Biochemist: What are the target and the starting design?

Structural biologist: The target is a DUF1832 domain-containing protein from Bacillales, possibly just one domain of it: MSNRRMNLSEEGKKILDLIVEILEVERPMAVKVALAKGISVSNGPVLETFSNSKNKWTIPDNIIKDKEYLLFKHLILNEVQKPLDEEHLHQHMLLFIEKGLHTLKHEYEGKTSLEDFRLSIL

The starting design is a 94-residue minibinder: ESLDELYDKLIKKVEKLQNGEISEELYEEILKIILEIIEKMENKEEALIFAYLFEYFAKKAGKSEEGKEKERKMRKRFRKLFGIEFFEEEEEEQ

A model of the two together, with the target as the first chain:
Amino acid sequence: MSNRRMNLSEEGKKILDLIVEILEVERPMAVKVALAKGISVSNGPVLETFSNSKNKWTIPDNIIKDKEYLLFKHLILNEVQKPLDEEHLHQHMLLFIEKGLHTLKHEYEGKTSLEDFRLSIL
Amino acid sequence: ESLDELYDKLIKKVEKLQNGEISEELYEEILKIILEIIEKMENKEEALIFAYLFEYFAKKAGKSEEGKEKERKMRKRFRKLFGIEFFEEEEEEQ
Repeated sequence: MSNRRMNLSEEGKKILDLIVEILEVERPMAVKVALAKGISVSNGPVLETFSNSKNKWTIPDNIIKDKEYLLFKHLILNEVQKPLDEEHLHQHMLLFIEKGLHTLKHEYEGKTSLEDFRLSIL
Repeated sequence: ESLDELYDKLIKKVEKLQNGEISEELYEEILKIILEIIEKMENKEEALIFAYLFEYFAKKAGKSEEGKEKERKMRKRFRKLFGIEFFEEEEEEQ
């Protein structure tokens, strides 16, 4: 069934909530930070798999709006290097978000303080 | 120039890249716009989005020695924009 829903994996959701706490931001912002991170560390489309059929969380449709949506759309198309319809664009977008979340978690692990982690992001 | 106008500029430049208009100059223009956006942002967590985009485009920009030097200078400005807010000047070095 074709749809534009982005269902975050169980692990992805746990990490999202961690990032919300660490950065003291609302969930919409944490999703966008993860998306930017995932794009920034990628070389081509994300090939990892993150989703499973259990305990998924649907990212609300209105988190990434208007100009931000257009920006991320072009960034994703530029990285993937092929045309995508809306369904496939959202599939890739989800994978970039997942990759960003996992990368941020990995970078967080091994820091001795929240401030050290914020510094490492820069 | 307003933050909204900078956003529009950034989107247009990235669209050019996506359409195959690739050049070292276009990457440099994108990096400059990103720094202007970060400079105008009041919320540093929101600016983090653009910090990651800066990293993304910096990796793709300048493979020539001139381009590498421009990247180094822009990265120094980038750290200064964030360092003042986070480090209270304690971490600045000469």

All structures and changes in binding here are computed, and no measurement confirms them.

Biochemist: How does the binder sit?

Structural biologist: Its helix 1 runs along the target's K67, L70, L71, H74 and L75, with binder D4 and D8 forming salt bridges to K67. Helix 3 lays I49 and Y52 against the target's V33 and A36, while its Y56 hydrogen-bonds to target N78 and E79. Helices 4 and 5 bring phenylalanines to the target's C-terminal L119 and L122. This design is our initial baseline.

Biochemist: What do the mutations I49L and K59I do?

Structural biologist: The variant ranks about the same, so the baseline stays. Leucine at 49 keeps the target's K32 and A36 and trades V33 for F72, one hydrophobic contact for another. Isoleucine at 59 cannot make the lysine's hydrogen bond to the backbone of target S40, which suggests that bond is dispensable.

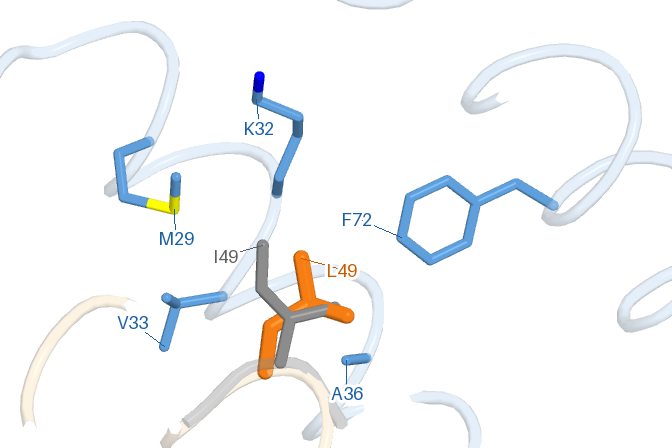
Binder I49L beside target K32, V33, A36 and F72, with the old side chain gray, the new one orange and target residues blue. In every panel, a dashed line is a polar contact in that particular model; the discussion ignores those that don't recur across predictions.

Biochemist: And E45I with F82Y?

Structural biologist: The ranking hardly moves, and neither is kept. In helix 3, isoleucine extends the glutamate's contact with target V25 to L23 and M29, a natural match for that nonpolar patch. In helix 4, however, tyrosine loses the phenylalanine's hold on target L122. Gain and loss may cancel.

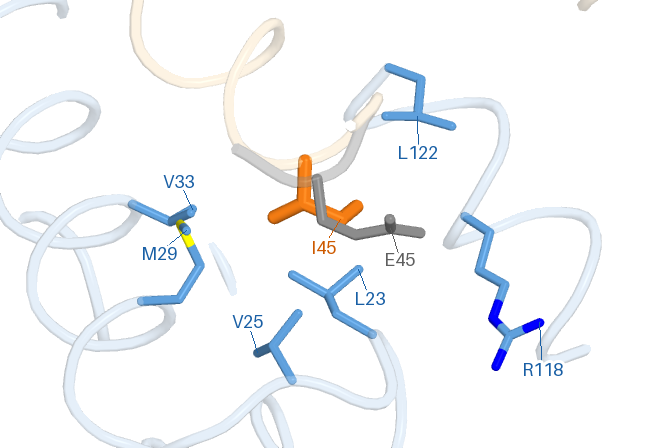
Binder E45I near target L23, V25 and M29.

Biochemist: What about F57L and F87E?

Structural biologist: The modelled interface is about as good as before, and the baseline stands. Binder F57 lies against target L75, and F87 against target L119. Neither replacement keeps a steady contact, so these rings seem to contribute little.

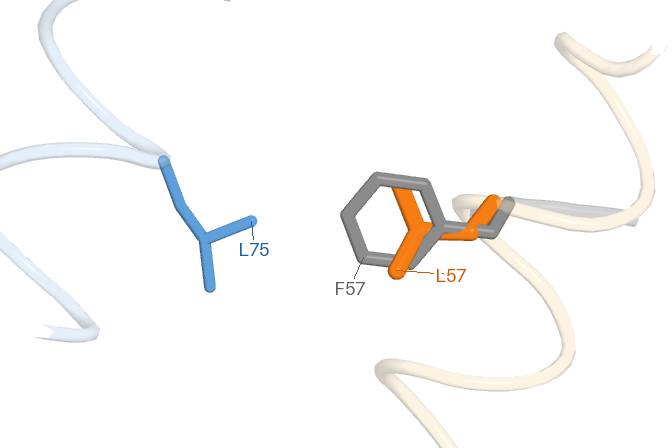
Binder F57L with target L75.

Biochemist: How do I49E and Y52H fare?

Structural biologist: They rank level with the baseline and are not adopted. Both helix 3 positions let go of target V33. Histidine retains the tyrosine's other partners, A36, K37 and I121. Glutamate touches target K32 and F72 but sits near the like charge of target E68. The contacts don't explain why that costs so little.

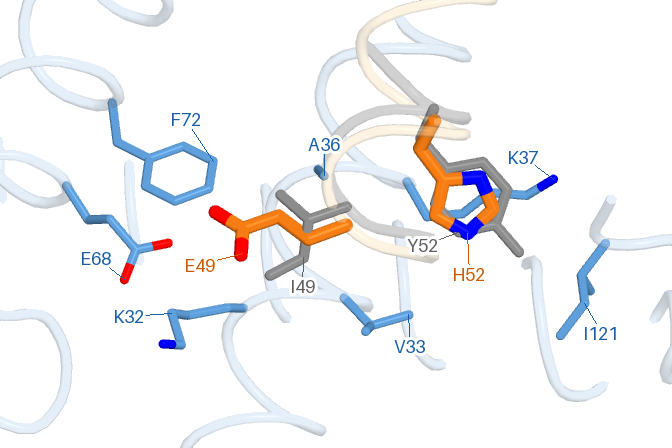
Binder Y52H and I49E among target K32, V33, A36, K37, E68, F72 and I121.

Biochemist: What happens with L48W and F50Y?

Structural biologist: Predicted binding is essentially unchanged, so the baseline remains. Tryptophan at 48 keeps the leucine's contacts with target V33 and I121 and also reaches L23 and R118. Position 50 only grazes target L71 with either ring. There is apparently room for bulk at 48, without a clear reward.

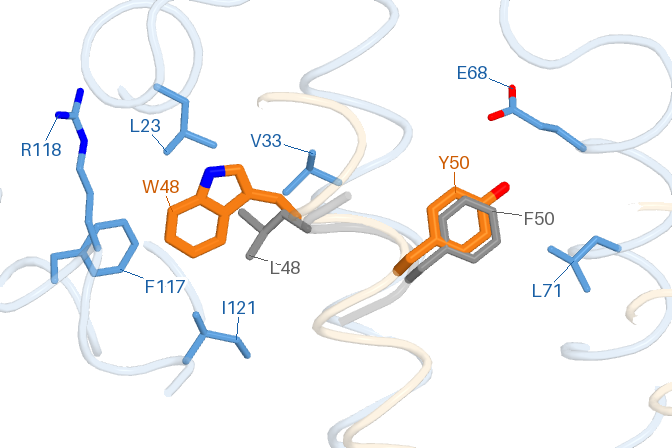
Binder L48W and F50Y with target L23, V33, E68, L71, R118 and I121.

Biochemist: And Y52F together with L53V?

Structural biologist: This variant ranks much like the baseline and is set aside. Phenylalanine loses target V33 but still rests on A36, K37 and I121, and the smaller valine still reaches target L75. Most of helix 3's nonpolar packing survives, which may be why little changes.

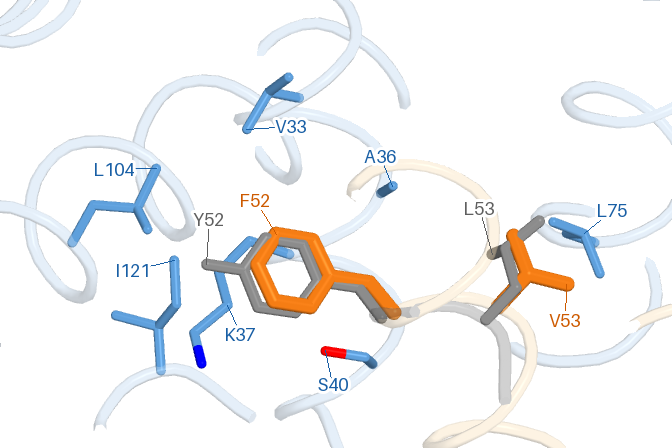
Binder Y52F and L53V near target V33, A36, K37, L75 and I121.

Biochemist: What comes of D8S and Q18A?

Structural biologist: The variant is expected to be a stronger binder and becomes the baseline. In helix 1, serine replaces the aspartate's salt bridge to target K67 with a hydrogen bond. Alanine keeps the glutamine's contacts with target L77 and N78 and adds H74. A small, helix-favoring residue may nestle closer there, but the credit belongs to the pair.

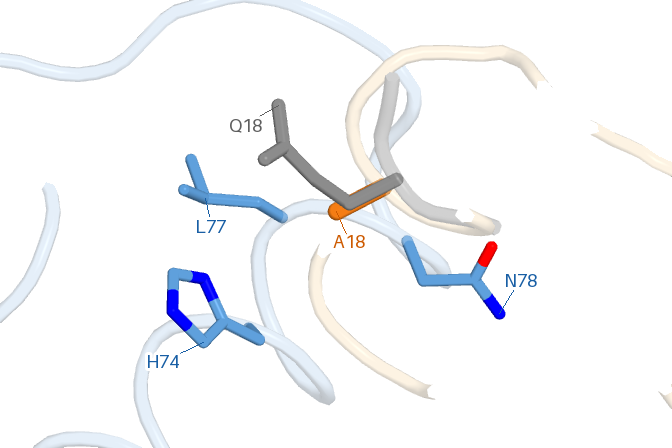
Binder Q18A against target H74, L77 and N78.

Biochemist: With those in place, what do Y7L and I84L do?

Structural biologist: The modelled interface improves, and both are carried into the new baseline. Leucine at 7 keeps only target K67, giving up the tyrosine's contacts with E68 and L71. In helix 5, leucine at 84 meets target L119, where isoleucine has no steady partner. Binder F50 also settles onto target L71, and L53 onto target A36. Better hydrophobic packing across the face could explain the gain, though the mutations cannot be separated.

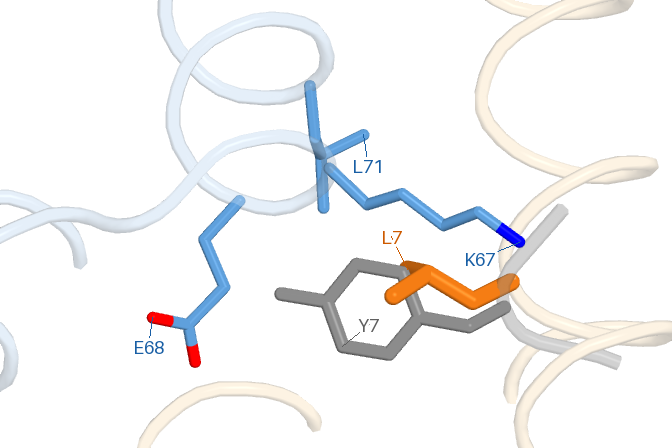
Binder Y7L beside target K67, E68 and L71.

Biochemist: How about V14Y with K60F?

Structural biologist: That ranks worse, and we keep the baseline. Valine at 14 sits against target L71, H74 and L75. Tyrosine gains N78 and a hydrogen bond to the H74 backbone but leaves L71, while binder A18 loses target L77 and N78. Phenylalanine at 60 forfeits the lysine's salt bridge to target E79. Either the ring's bulk at 14 or the lost charge pair could be responsible.

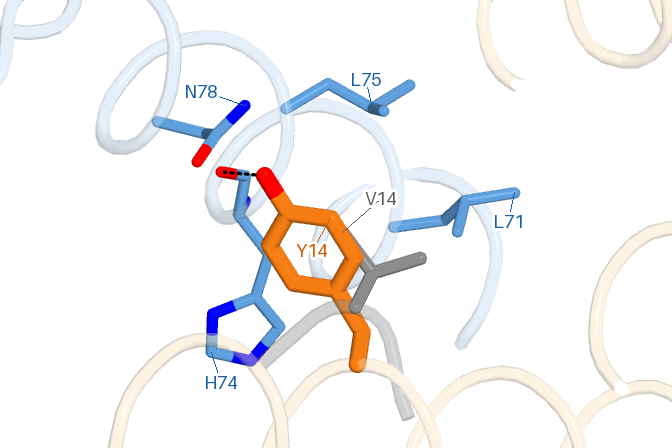
Binder V14Y with target L71, H74, L75 and N78.

Biochemist: And I11V plus I49T?

Structural biologist: The variant is expected to be a weaker binder, so it is dropped. The shorter valine holds target K67 and L71 but misses L70. Threonine retains K32 and loses the target's nonpolar V33 and A36. Thinner packing on both helices is a plausible cause, although the earlier tolerance of glutamate at 49 argues against blaming polarity alone.

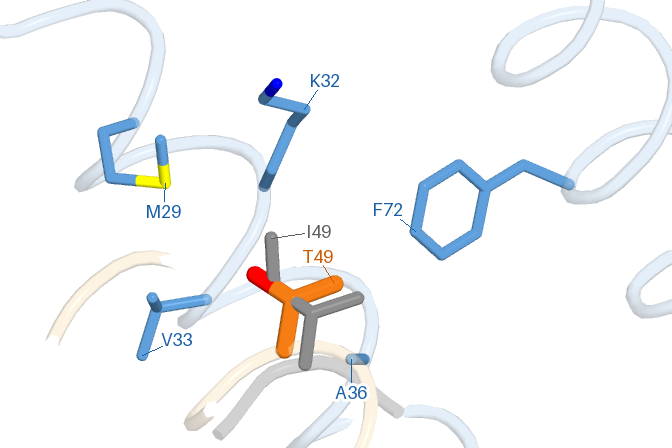
Binder I49T near target K32, V33 and A36.

Biochemist: What if I11V is paired with L35A?

Structural biologist: The modelled interface deteriorates, and the baseline stays. Valine again falls short of target L70. Position 35, in helix 2, has no steady target contact before or after. Trimming it might loosen the binder's own fold, which would fit binder E45, L48 and A51 slipping off target M29, V33 and L122, respectively.

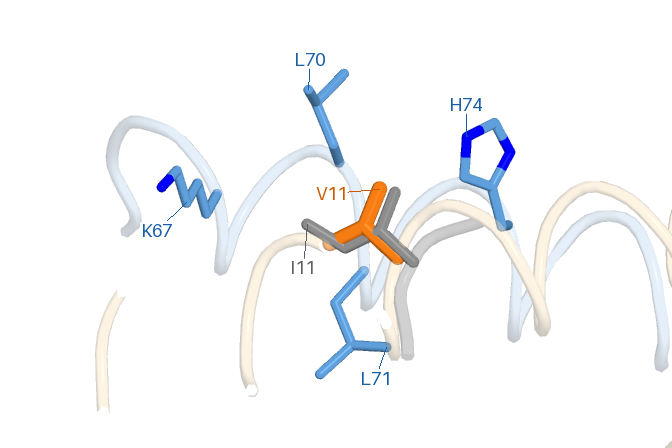
Binder I11V with target K67, L70, L71 and H74.

Biochemist: And I11V with R79H?

Structural biologist: This one ranks about even and is not retained. Binder position 79, in helix 4, makes no steady target contact as either residue. Here valine keeps all the isoleucine's partners, target K67, L70 and L71. So valine can serve at 11, and the previous two setbacks may owe more to the accompanying mutations.

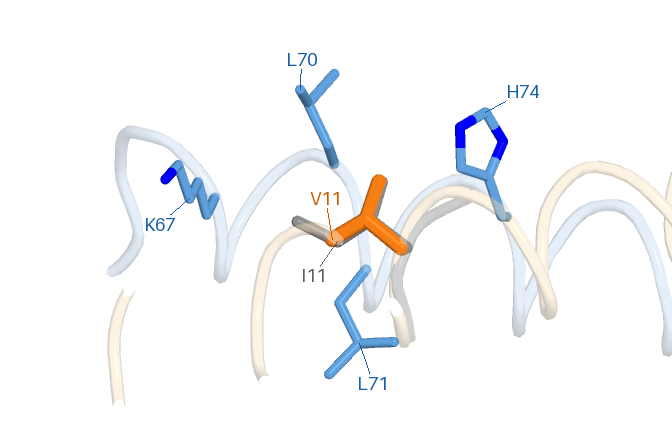
Binder I11V alongside target K67, L70, L71 and H74.

Biochemist: What is the effect of Y52F and F82M?

Structural biologist: Predicted binding barely changes, and neither goes forward. In this baseline, binder Y52 lies on target A36, K37 and L122 and hydrogen-bonds to the I121 backbone. Phenylalanine keeps the packing without the bond, suggesting that the hydroxyl is optional. Position 82 merely brushes the target, at I121 before and R118 after.

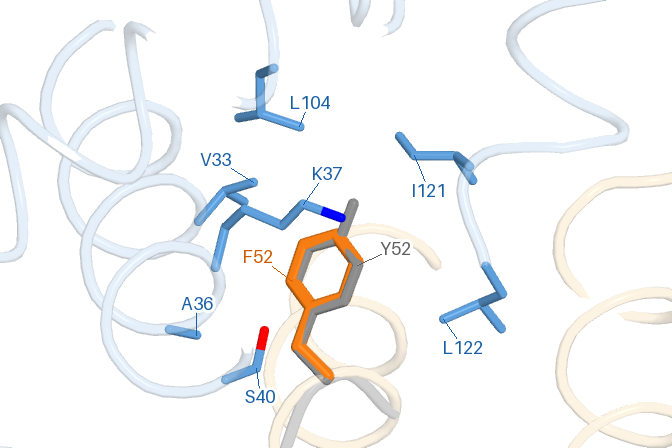
Binder Y52F among target A36, K37, I121 and L122.

Biochemist: What about A51P and Y56F?

Structural biologist: The variant ranks far worse and is discarded. Proline loses the alanine's contact with target L122 and, lacking a backbone NH, probably distorts helix 3. Nearby, binder L48, F50 and Y52 each lose a contact. Phenylalanine at 56 keeps target I39, S40 and E79 but gives up L75 and the hydrogen bonds to N78 and E79. This pair alone cannot apportion the damage.

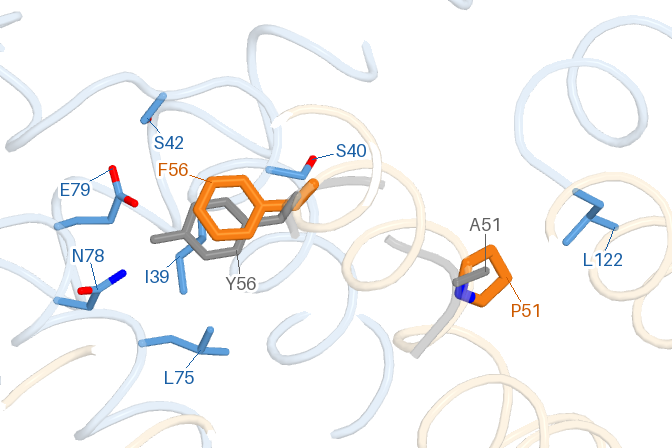
Binder Y56F and A51P with target I39, S40, L75, N78, E79 and L122.

Biochemist: How do V14H and E45L turn out?

Structural biologist: We would expect a much weaker binder, so the baseline holds. Histidine touches the same target L71, H74 and L75 as valine, but puts a polar ring against the leucines. As with tyrosine at 14, binder A18 loses its packing on target L77 and N78, though here its backbone hydrogen-bonds to N78. Leucine at 45 keeps target V25 and loses M29. Since isoleucine is tolerated at 45, I suspect position 14 more.

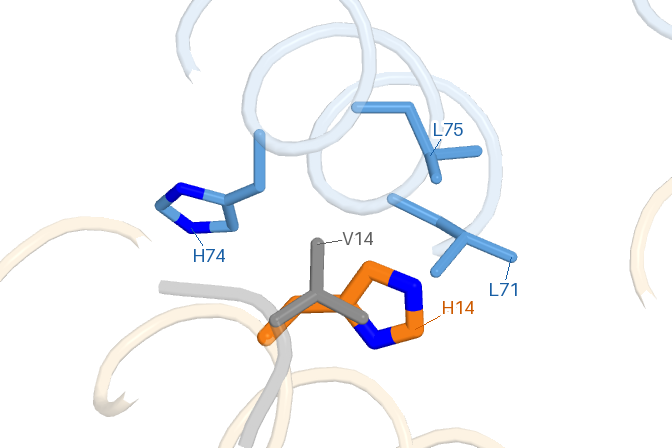
Binder V14H against target L71, H74 and L75.

Biochemist: And I11E with L84F?

Structural biologist: The modelled interface deteriorates, and both are left out. Glutamate at 11 hydrogen-bonds to target H74 but loses K67, and it places a charge against L70 and L71. Phenylalanine at 84 still meets target L119, as leucine does. The cost of shielding a carboxylate from water seems the likelier explanation.

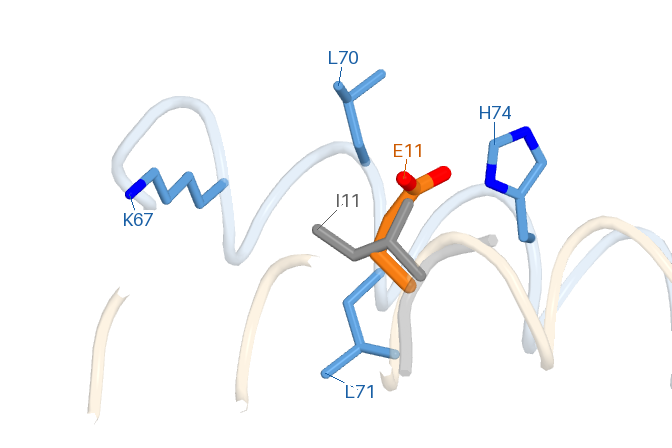
Binder I11E near target K67, L70, L71 and H74.

Biochemist: What do S8W and A51W do?

Structural biologist: They rank worse, leaving the baseline in place. Tryptophan at 8 swaps the serine's hydrogen bond to target K67 for packing on K67 and L70. At 51, tryptophan touches target L122 as alanine does, but binder Y52 and M74 lose that residue. The large ring may be crowding its neighbors off the target's C-terminus.

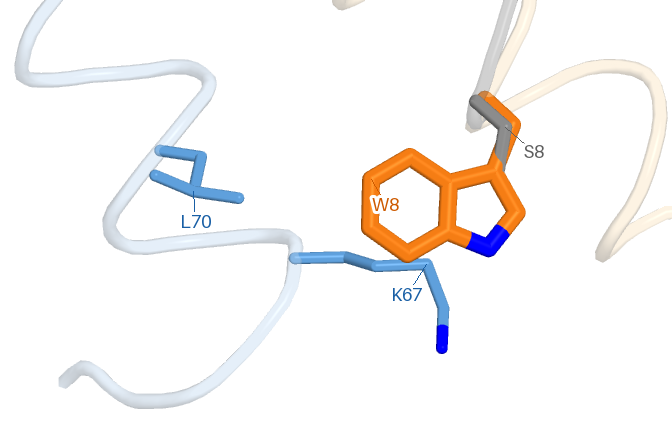
Binder S8W beside target K67 and L70.

Biochemist: And L7P combined with Y56F?

Structural biologist: The variant ranks about the same, and the baseline is unchanged. Proline scarcely reaches the leucine's partner, target K67, and binder D4 loses its salt bridge there. Phenylalanine at 56 again sheds target L75 and the hydrogen bonds to N78 and E79. Those bonds therefore look dispensable, pointing to A51P as the main cause of the earlier large drop. Proline may be easier to accommodate near the start of helix 1.

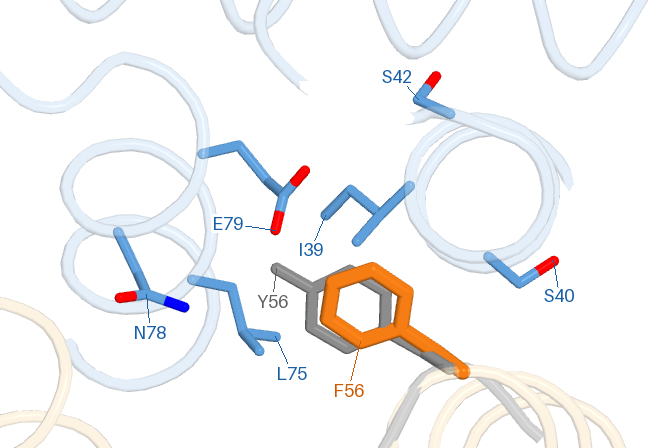
Binder Y56F with target I39, S40, L75, N78 and E79.

Biochemist: Which design is best overall?

Structural biologist: The one carrying Y7L, D8S, Q18A and I84L. It ranks far better than the start and has a confidently predicted interface.

Its sequence is: ESLDELLSKLIKKVEKLANGEISEELYEEILKIILEIIEKMENKEEALIFAYLFEYFAKKAGKSEEGKEKERKMRKRFRKLFGLEFFEEEEEEQ

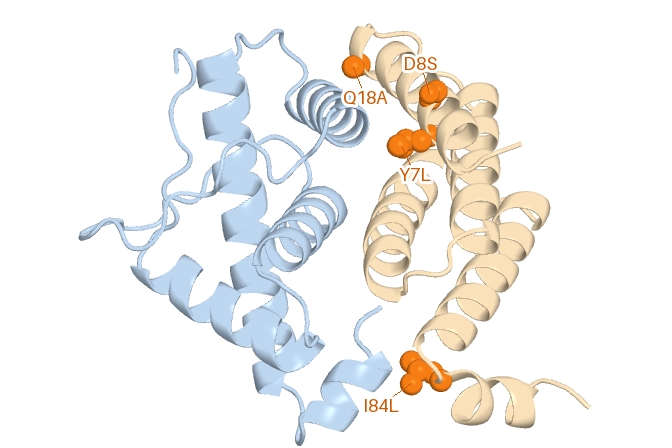
The final complex, with the target pale blue, the binder pale orange and side chains that differ from the start as orange spheres.

Biochemist: So what does this target want from a binder?

Structural biologist: The predictions favor compact, largely nonpolar packing from helices 1 and 3, bearing in mind that every mutation comes paired with another. On helix 1, they favor isoleucine or possibly valine at 11 and valine at 14, covering the target's L70, L71, H74 and L75. Serine at 8 with alanine at 18 does well, as does leucine at 7 with leucine at 84, the latter reaching target L119.

On helix 3, the modelled interface has isoleucine or leucine at 49 by target K32 and A36, alanine at 51 against target L122, and rings at 52 and 56 along the target's A36 to S40 stretch, their hydroxyls apparently optional. Lysine at 60 is worth retaining opposite target E79, as is the binder's L35.

The predictions weigh against a ring at 14, a negative charge at 11, threonine at 49 alongside a shortened 11, and proline or great bulk at 51. Extra contacts alone do not reliably help, and the favored side chains are those that leave their neighbors seated on the target.